# Side chains at the interface of a minibinder and an IS200/IS605 transposase

The target was a bacterial transposase of the IS200/IS605 family, a group of enzymes that move mobile DNA elements. The site combined a surface of β-strands, an adjoining helix and nearby loops.

Target sequence: MIKVLCVMKEKQSLSEVDKTKLYHVVFPTYGRLPLLVNPEQQQYVCTIVEEMIRFHTINISAYKVLTDHVHLLVKKEPGQSLPYIVKIVKGRTTHYFFQKYSDFKIDVGRSRLWAKGYHYTEIESERQLHVTTQYIKNNFDKYKNCK

The starting design was a 74-residue helical minibinder with an acidic tail.

Starting sequence: QMTKAELVERIQALLNIIEARGGRAAKEEVEAFRQMLKNPEDLSEEDLMVMLQIPQFIASAMGEGDDDDDDDDQ

The two are predicted to dock like this:
């Protein structure tokens, strides 16, 4: 739990001043198939993501796992690579998912959970961050009352 | 330059596309966004421009070039 503070201090360099960047990332399931219609399997993907956040493997401030795609709100620190962060999320979720649901390949006829690649857009304002976060979380009531 | 009405219309059209592509799970997601649009008079043109970017991004992401036909390079 506390390890992330130590790691981030080591990664910061006085000679490379840039800013943290925020990204809205989306990637579909393999073939855009509704592979996660089983709520327990969908929730298990969420559990894997939550563990990556808890152990500070990745810095994700919001996410949603749907039946056929994933939303991530990624906070990328200086020196990190967005493709690498996405690769970690895909790799860890696939690994533990098939470990727990070892017969999943037979049921769906595929050995992959996620499509190749991902899509992203940079979040460049506090307004965009707020709207994007509310969209991912489906909680617009607080947005309308926020002043 | 789009008016607020044109922005709302464009956002709704994109949400319809997303809902049609994403099946049942996407429906819940877009409905929360549609609730935000029920009172567009409470939103500035700048708010609506930011809101427009999200469904544009999602529609593009779910509609383009993400089929895997060669994923065996492990």
């Amino acid at each position: 739990m506390i390890k992330v503070l130590c790691v981030m201090k080591e990664k910061q360099s006085l000679s490379e001043v840039d800013k943290t960047k925020l990204y809205h990332v989306v990637f579909p399931t393999y073939g855009r198939l509704p592979l996660l219609v089983n709520p327990e399997q969908q929730q298990y993907v969420c559990t894997i993501v939550e563990e990556m956040i808890r152990f500070h493997t990745i810095n994700i401030s919001a996410y949603k796992v749907l039946t056929d795609h994933v939303h991530l709100l990624v906070k990328k620190e200086p020196g990190q690579s967005l493709p690498y962060i996405v690769k970690i999320v895909k790799g860890r979720t696939t690994h533990y998912f098939f470990q727990k649901y070892s017969d999943f390949k037979i049921d769906v006829g595929r050995s992959r959970l996620w499509a190749k690649g991902y899509h992203y857009t940079e979040i460049e304002s506090e307004r965009q961050l707020h709207v994007t976060t509310q969209y991912i979380k489906n909680n617009f009531d607080k947005y309308k009352n926020c002043k | 330059q789009m008016t607020k009405a044109e922005l709302v219309e464009r956002i709704q059209a994109l949400l319809n596309i997303i809902e049609a592509r994403g099946g049942r799970a996407a429906k819940e997601e877009v409905e929360a966004f549609r609730q935000m649009l029920k009172n567009p008079e409470d939103l500035s043109e700048e708010d609506l421009m930011v809101m427009l970017q999200i469904p544009q991004f999602i529609a593009s992401a779910m509609g383009e070039g993400d089929d895997d036909d060669d994923d065996d390079d492990q």

The binder's helix 3 ran from target Arg127 and Val131, on the helix, across target His24, Val26 and His119, on the strands. Its helix 2 met target Leu66, His71 and Tyr135. All structures and effects described here are predictions from a structural model, and none was verified by measurement. Each variant was built from and compared with the incumbent, the best design up to that point, and substitutions always refer to the binder.

## Helix 3 and the acidic tail

Asp68Ser changed a tail residue that had no lasting contact with the target. The variant's affinity was estimated to be close to that of the incumbent, the starting design, which was retained. Serine also found no partner, although binder Asp66 gained a contact with target Ala115. The charge at position 68 seemed dispensable.

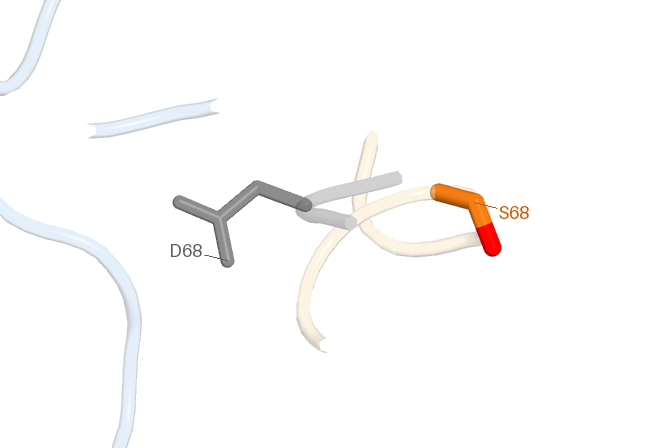
Asp68Ser, with the old side chain in gray overlaid on the new pose and the new one in orange; target residues, blue in these close-ups, are too distant to appear. Here and below, any dashes link polar atoms that lie close in one sampled model; only those that persist from model to model count as bonds in the text.

Ala61Leu enlarged a helix 3 residue that lay against target Val26 and His119 and hydrogen-bonded to His119 through its backbone. Predicted binding deteriorated. Leucine touched the same residues, but the hydrogen bond disappeared, the binder shifted, and its Met62 left target His69. The larger side chain may have kept the helix from seating closely.

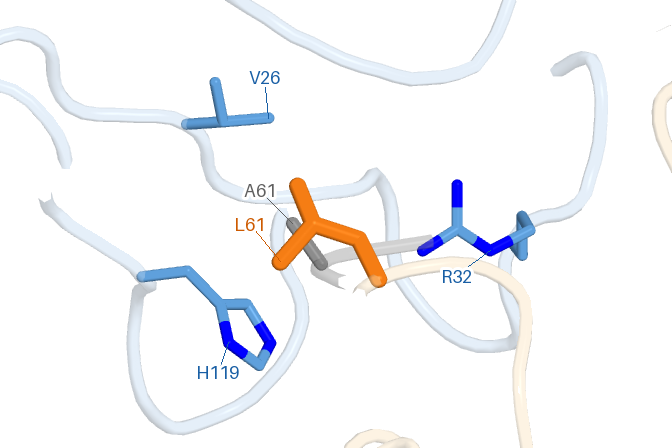
Ala61Leu with target Val26, Arg32 and His119.

Glu64Asp shortened a loop residue just past helix 3 that grazed target Arg32 and His119. According to the model, this variant probably bound as strongly as the incumbent, which stayed. Asp64 rested against His119, and both it and binder Ala61 formed backbone hydrogen bonds with Arg32. These added contacts brought no evident benefit.

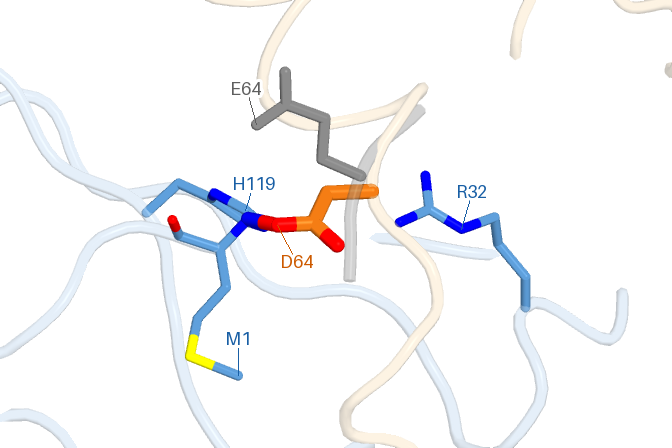
Glu64Asp with target Met1, Arg32 and His119.

Phe57Met replaced a helix 3 ring that lay across target His24, Val26, His119, Tyr120 and Thr121. The result was predicted to be a tighter binder, and it became the incumbent. Methionine kept these partners except His119 and reached target Val4. As the binder repositioned, its Gln53 met target Thr121, and its Glu46 traded a salt bridge with target Arg127 for a hydrogen bond to Ser125. Binder Asp47 gained contact with target Val131 while Met51 lost it. A flexible hydrophobic chain probably fitted the strands better than a rigid ring.

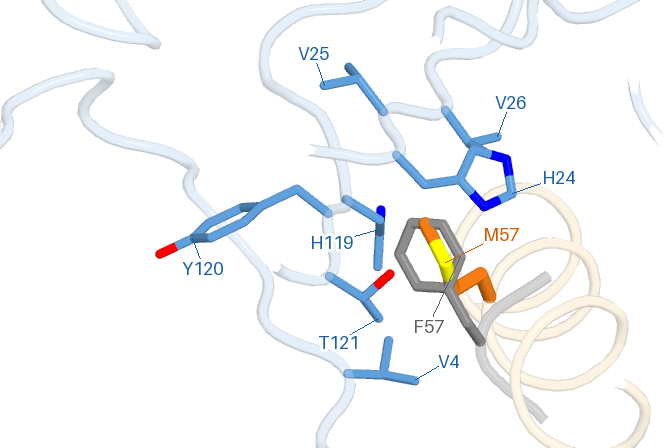
Phe57Met with target Val4, His24, Val26, His119, Tyr120 and Thr121.

Asp68Glu lengthened the tail aspartate, which in the new incumbent touched target Ala115 and formed a salt bridge with target Arg32. The computed result was parity, so the incumbent stood. Glutamate held neither contact, suggesting that this salt bridge was worth little, as is common for exposed pairs on flexible segments.

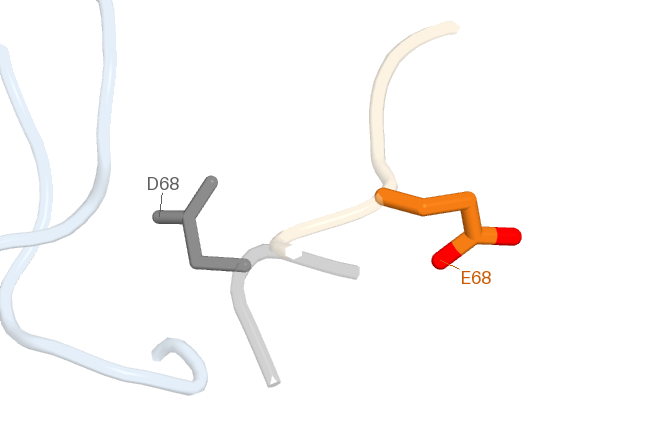
Asp68Glu, with the old binder overlaid on the new pose and no target residue near enough to draw.

## The faces of helices 2 and 3

Ile58Phe put a ring in place of a helix 3 side chain that leaned on target His71. Predicted recognition of the target was poorer. Phenylalanine met target His69 instead, and although binder Ile54 gained target Thr132, binder Gln53 lost its contact with Thr121 and its hydrogen bond to Gln128. Isoleucine's compact, branched shape probably suited the space beside His71 better.

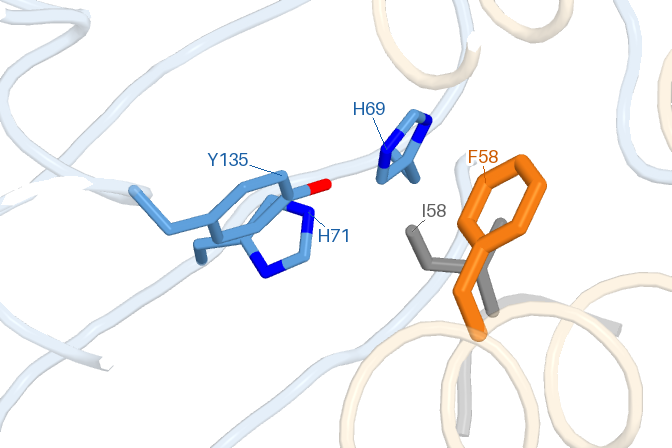
Ile58Phe with target His69, His71 and Tyr135.

Met62Ala truncated the residue at the end of helix 3, which reached target Pro28, Arg32, Asp68 and His69. Affinity was estimated to be far lower than the incumbent's. Alanine kept only Arg32, and the binder moved, gaining some contacts while its Ala61 left target His119 and its Gln53 left Thr121. Methionine's long chain apparently anchored this end of the helix among the target's loops.

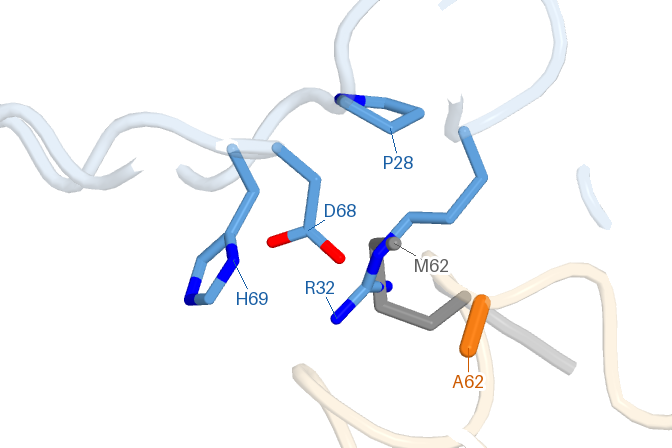
Met62Ala with target Pro28, Arg32, Asp68 and His69.

Ala32Thr + Ala61Leu enlarged two alanines: Ala32, in helix 2, touched target Phe140, while Ala61 touched target His119 and made a backbone hydrogen bond with target Arg32. Modelled binding declined. Thr32 met target Asn138 and hydrogen-bonded to Asn139, and Leu61 kept its partners while adding target Val26, Phe27 and Pro28. However, binder Met62 lost target Pro28, Asp68 and His69. Both Leu61 variants thus drew Met62 away from His69, suggesting that leucine crowded its neighbor, though threonine's share remained unknown.

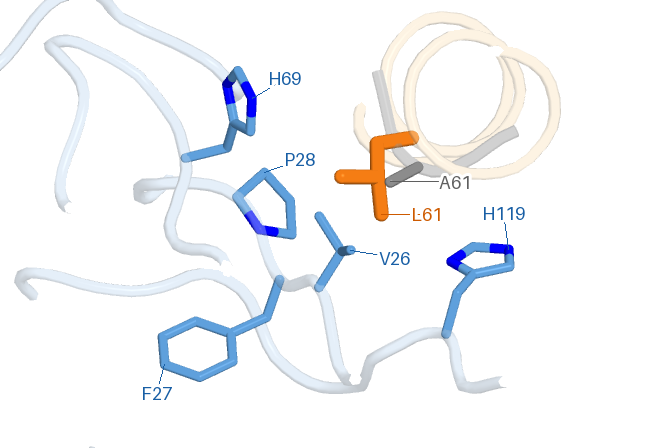
Ala61Leu with target Val26, Phe27, Pro28, His69 and His119.

Ile54Val removed one methylene group from a helix 3 residue lying between target His24 and Tyr135. The model indicated that this variant probably bound much less strongly. Valine still touched both rings, but binder Gln53 and Met57 lost target Thr121. The contacts hardly explained so large an effect; the smaller side chain may have left a gap in a tightly filled space.

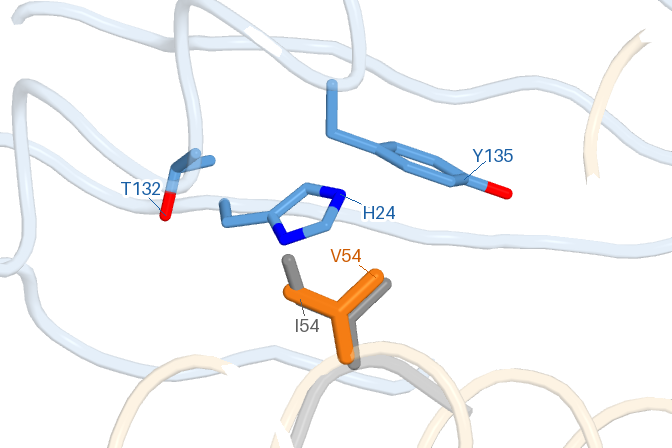
Ile54Val with target His24, Thr132 and Tyr135.

## The start of helix 2 and the tail

Asp71Gln neutralized a tail residue that brushed target Lys116. The resulting binder was predicted to be about as tight as the incumbent and was not adopted. Glutamine had no stable partner, while binder Asp70 moved against Lys116. Neighboring aspartates could perhaps stand in for one another.

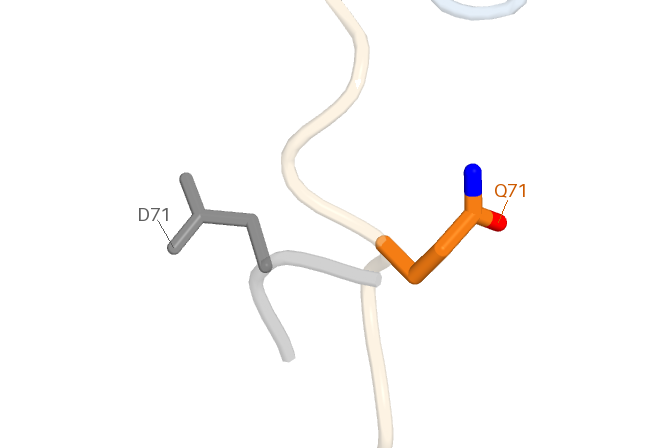
Asp71Gln, with the old binder overlaid on the new pose and no target residue within drawing distance.

Ala25Glu introduced a charge early in helix 2, where alanine skimmed target Leu66, Thr67, Asp68 and His69. The computed outcome was a loss relative to the incumbent. Glutamate contacted Leu66 and hydrogen-bonded to Thr67, but also approached the target's negatively charged Asp68. The binder shifted, separating its Glu46 from target Ser125 and its Gln53 from Thr121. Repulsion and added bulk probably outweighed the new bond.

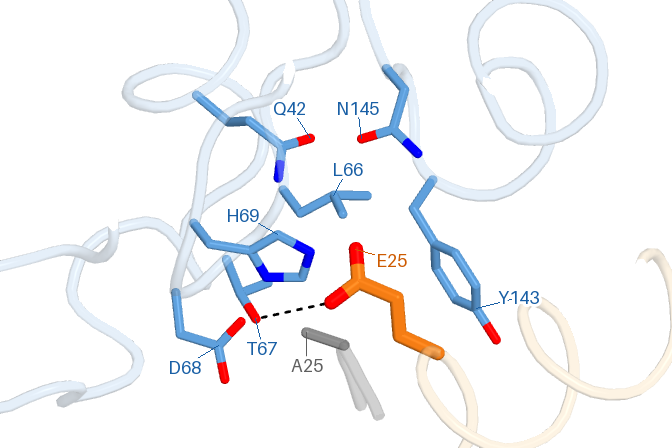
Ala25Glu with target Leu66, Thr67, Asp68 and His69.

Ala26Met + Asp68Glu altered a helix 2 alanine with no regular target partner and the tail aspartate that met target Arg32 and Ala115. Predicted recognition was intact, and the incumbent remained. Met26 reached target His69, while Glu68 again made no lasting contact. Since Asp68Glu alone had been neutral, the new methionine contact seemed to add little.

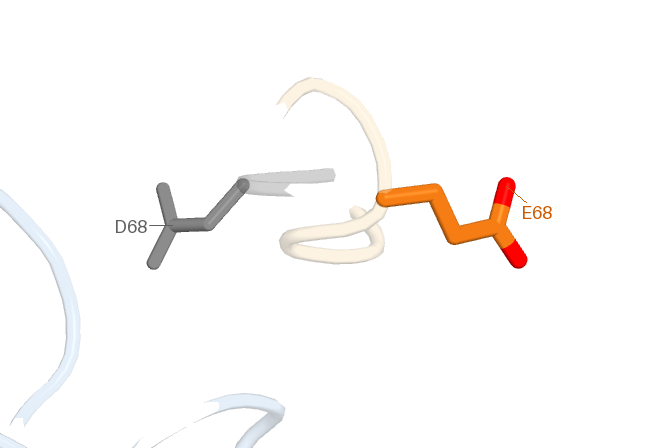
Asp68Glu, with the old binder overlaid on the new pose and no target residue close enough to show.

Gly23Leu + Asp71Gln changed the glycine before helix 2, which lacked a consistent target contact, and the aspartate near target Lys116. Affinity was estimated to be lower than the incumbent's. Leu23 only grazed target Asp68, Gln71 lay against target Arg112 and Lys116, and binder Met57 lost target Thr121. Asp71Gln alone had been neutral, making Gly23Leu the likelier cause. Glycine permits backbone angles that leucine disfavors, and this loop may have needed them.

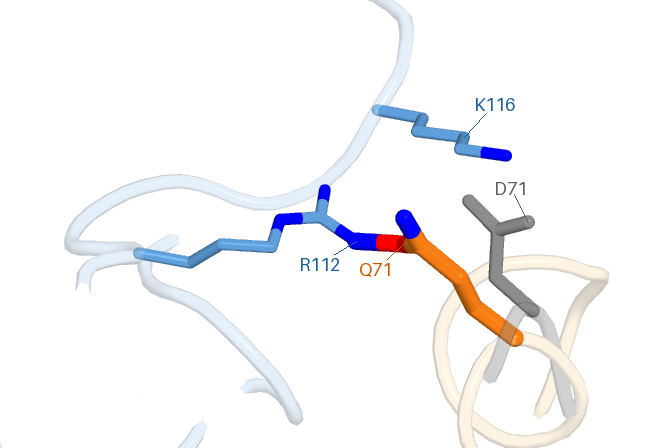
Asp71Gln with target Arg112 and Lys116.

## Around target His71 and Tyr135

Phe33Arg + Asp69Asn replaced a helix 2 ring resting on target Tyr135 and a tail aspartate marginally in contact with target Tyr30. Predicted binding deteriorated sharply. Arg33 still touched Tyr135 and hydrogen-bonded to its backbone, while Asn69 had no partner. Despite new contacts from binder residues 54 and 55, binder Glu29 lost its hydrogen bond to Tyr135, and Gln53 lost target Thr121 and Gln128. Putting a charge where two aromatic rings had met was the more plausible cause, although neither substitution was tested alone.

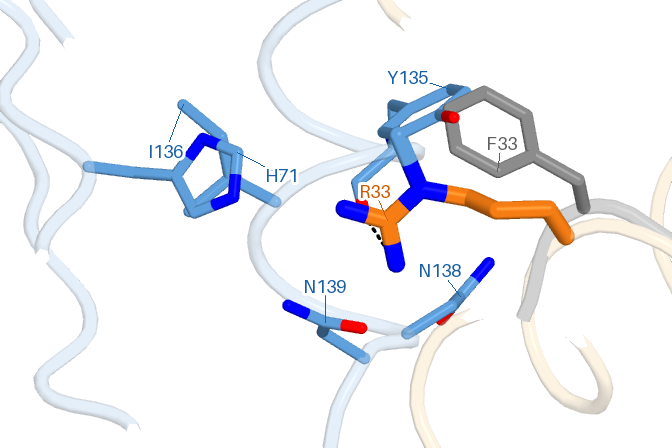
Phe33Arg with target His71, Tyr135, Ile136, Asn138 and Asn139.

Glu29Leu removed a helix 2 carboxylate that hydrogen-bonded to target His69, His71 and Tyr135, on a side chain that also touched target Leu66. In the model, this variant probably bound far less strongly. It could not be placed on the target with confidence, so its contacts were unknown. Leucine's side chain cannot form hydrogen bonds, and the lost network had likely helped to position the whole binder.

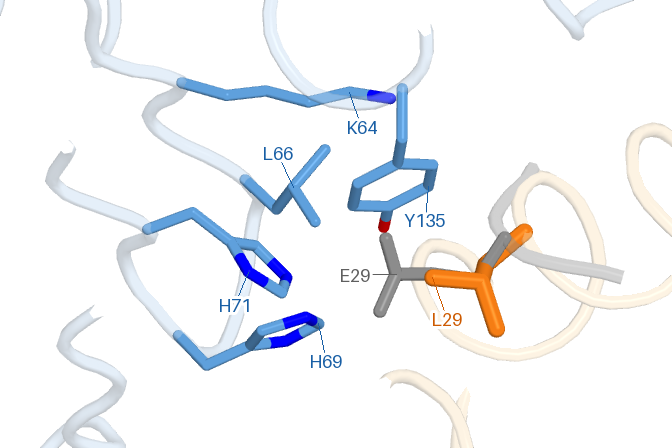
Glu29Leu with target Lys64, Leu66, His69, His71 and Tyr135.

Ile58Met + Asp71Gln changed the isoleucine against target His71 and the aspartate near target Lys116. The product was predicted to be a much looser binder. Met58 touched His71 and target Tyr135, and Gln71 had no lasting partner. Binder Met62 lost target Pro28 and Asp68, while binder Asp47 moved from target Val131 to Arg127. Given the neutrality of Asp71Gln alone, methionine was probably responsible. Like phenylalanine, it reaches farther than isoleucine and lacks its β-branch.

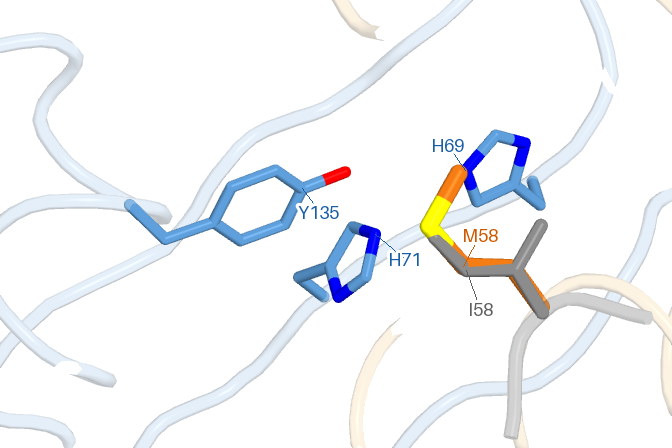
Ile58Met with target His69, His71 and Tyr135.

## The tail and the tip of helix 2

Asp72Glu lengthened a tail residue with no persistent target contact. The computed result was parity with the incumbent, which was kept. Glutamate also remained unengaged, as might be expected of a conservative change in an exposed segment. Binder Met62 lost target Pro28 without apparent cost.

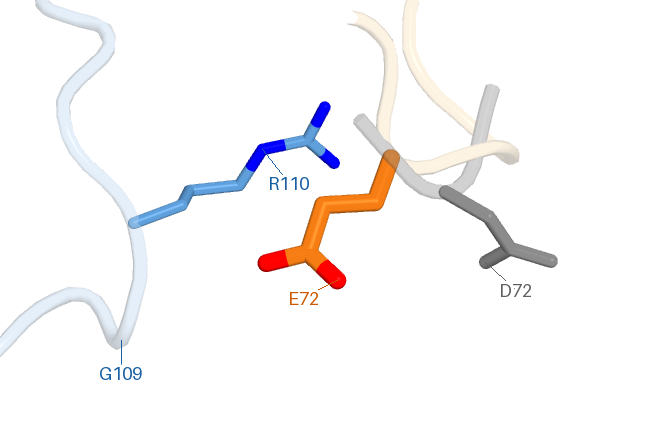
Asp72Glu with target Gly109 and Arg110.

Asp69Val + Asp70Gln removed two tail charges; Asp69 had brushed target Tyr30, and Asp70 had no regular partner. Predicted recognition was better, and this variant became the incumbent. The binder settled differently, but Val69 only grazed target Lys116 and Gln70 remained free, so direct contacts did not explain the gain. Reduced repulsion within the tail was one possibility, and neither substitution could be credited alone.

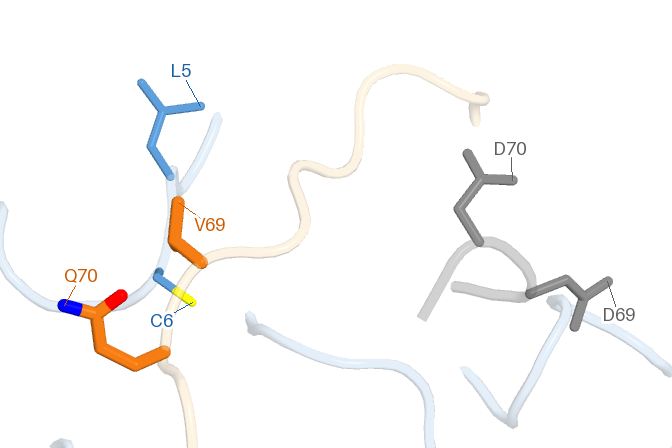
Asp69Val + Asp70Gln, with the old binder overlaid on the new pose, and target Leu5 and Cys6.

Arg24Pro + Asp72Phe replaced an arginine at the start of helix 2, lightly touching target Leu36, Val37 and Thr67, and an aspartate lightly touching target Arg112. Affinity was estimated to be lower than the incumbent's. Neither new residue held a contact, and as the binder shifted, its Ala25 gained target Thr67 while its Ala32 lost Tyr135. Proline may have altered the start of the helix, but the two effects could not be separated.

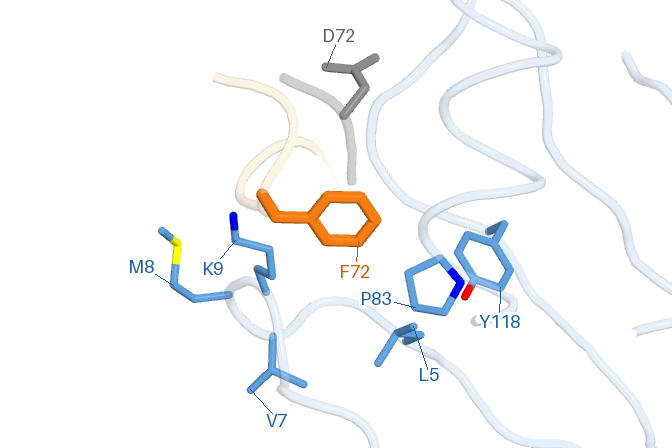
Asp72Phe with target Leu5, Val7, Met8, Lys9, Pro83 and Tyr118.

## What this target wants from a binder

The best design overall carried Phe57Met + Asp69Val + Asp70Gln. Its interface was modelled with confidence, and it was predicted to bind far better than the starting design.

Final sequence: QMTKAELVERIQALLNIIEARGGRAAKEEVEAFRQMLKNPEDLSEEDLMVMLQIPQMIASAMGEGDDDVQDDDQ

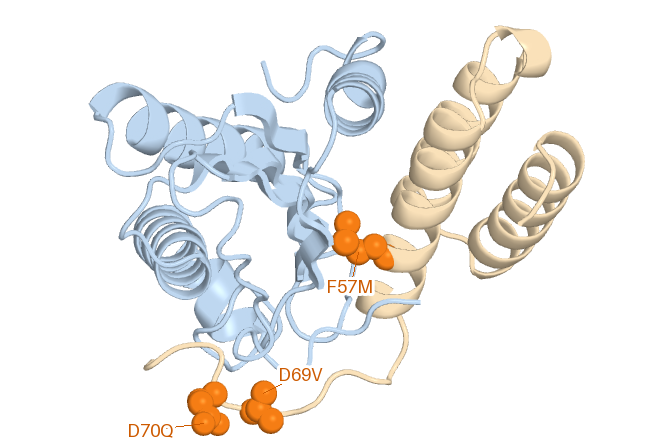
The final complex, with the target in pale blue, the binder in pale orange and the side chains that differ from the start as orange spheres.

The predictions favored precisely sized hydrophobic side chains along helix 3. These were Ile54 between target His24 and Tyr135, a flexible Met57 on the strands, a branched Ile58 against target His71, a small Ala61 beside target His119, and a long Met62 reaching target Arg32 and His69. On helix 2 they favored Glu29, hydrogen-bonded to target His69, His71 and Tyr135, and probably an aromatic Phe33 against that same tyrosine.

They disfavored trimming binder positions 54 or 62, extending 58 or 61, and making 29 nonpolar. An acid at 25, close to target Asp68, also appeared worth avoiding, as did, less certainly, a charge at 33 or the loss of Gly23. The tail tolerated every single substitution tried, and the model preferred it with positions 69 and 70 both uncharged. Extra contacts alone were a poor guide, since several variants that gained them disturbed the existing fit and were predicted to bind less well.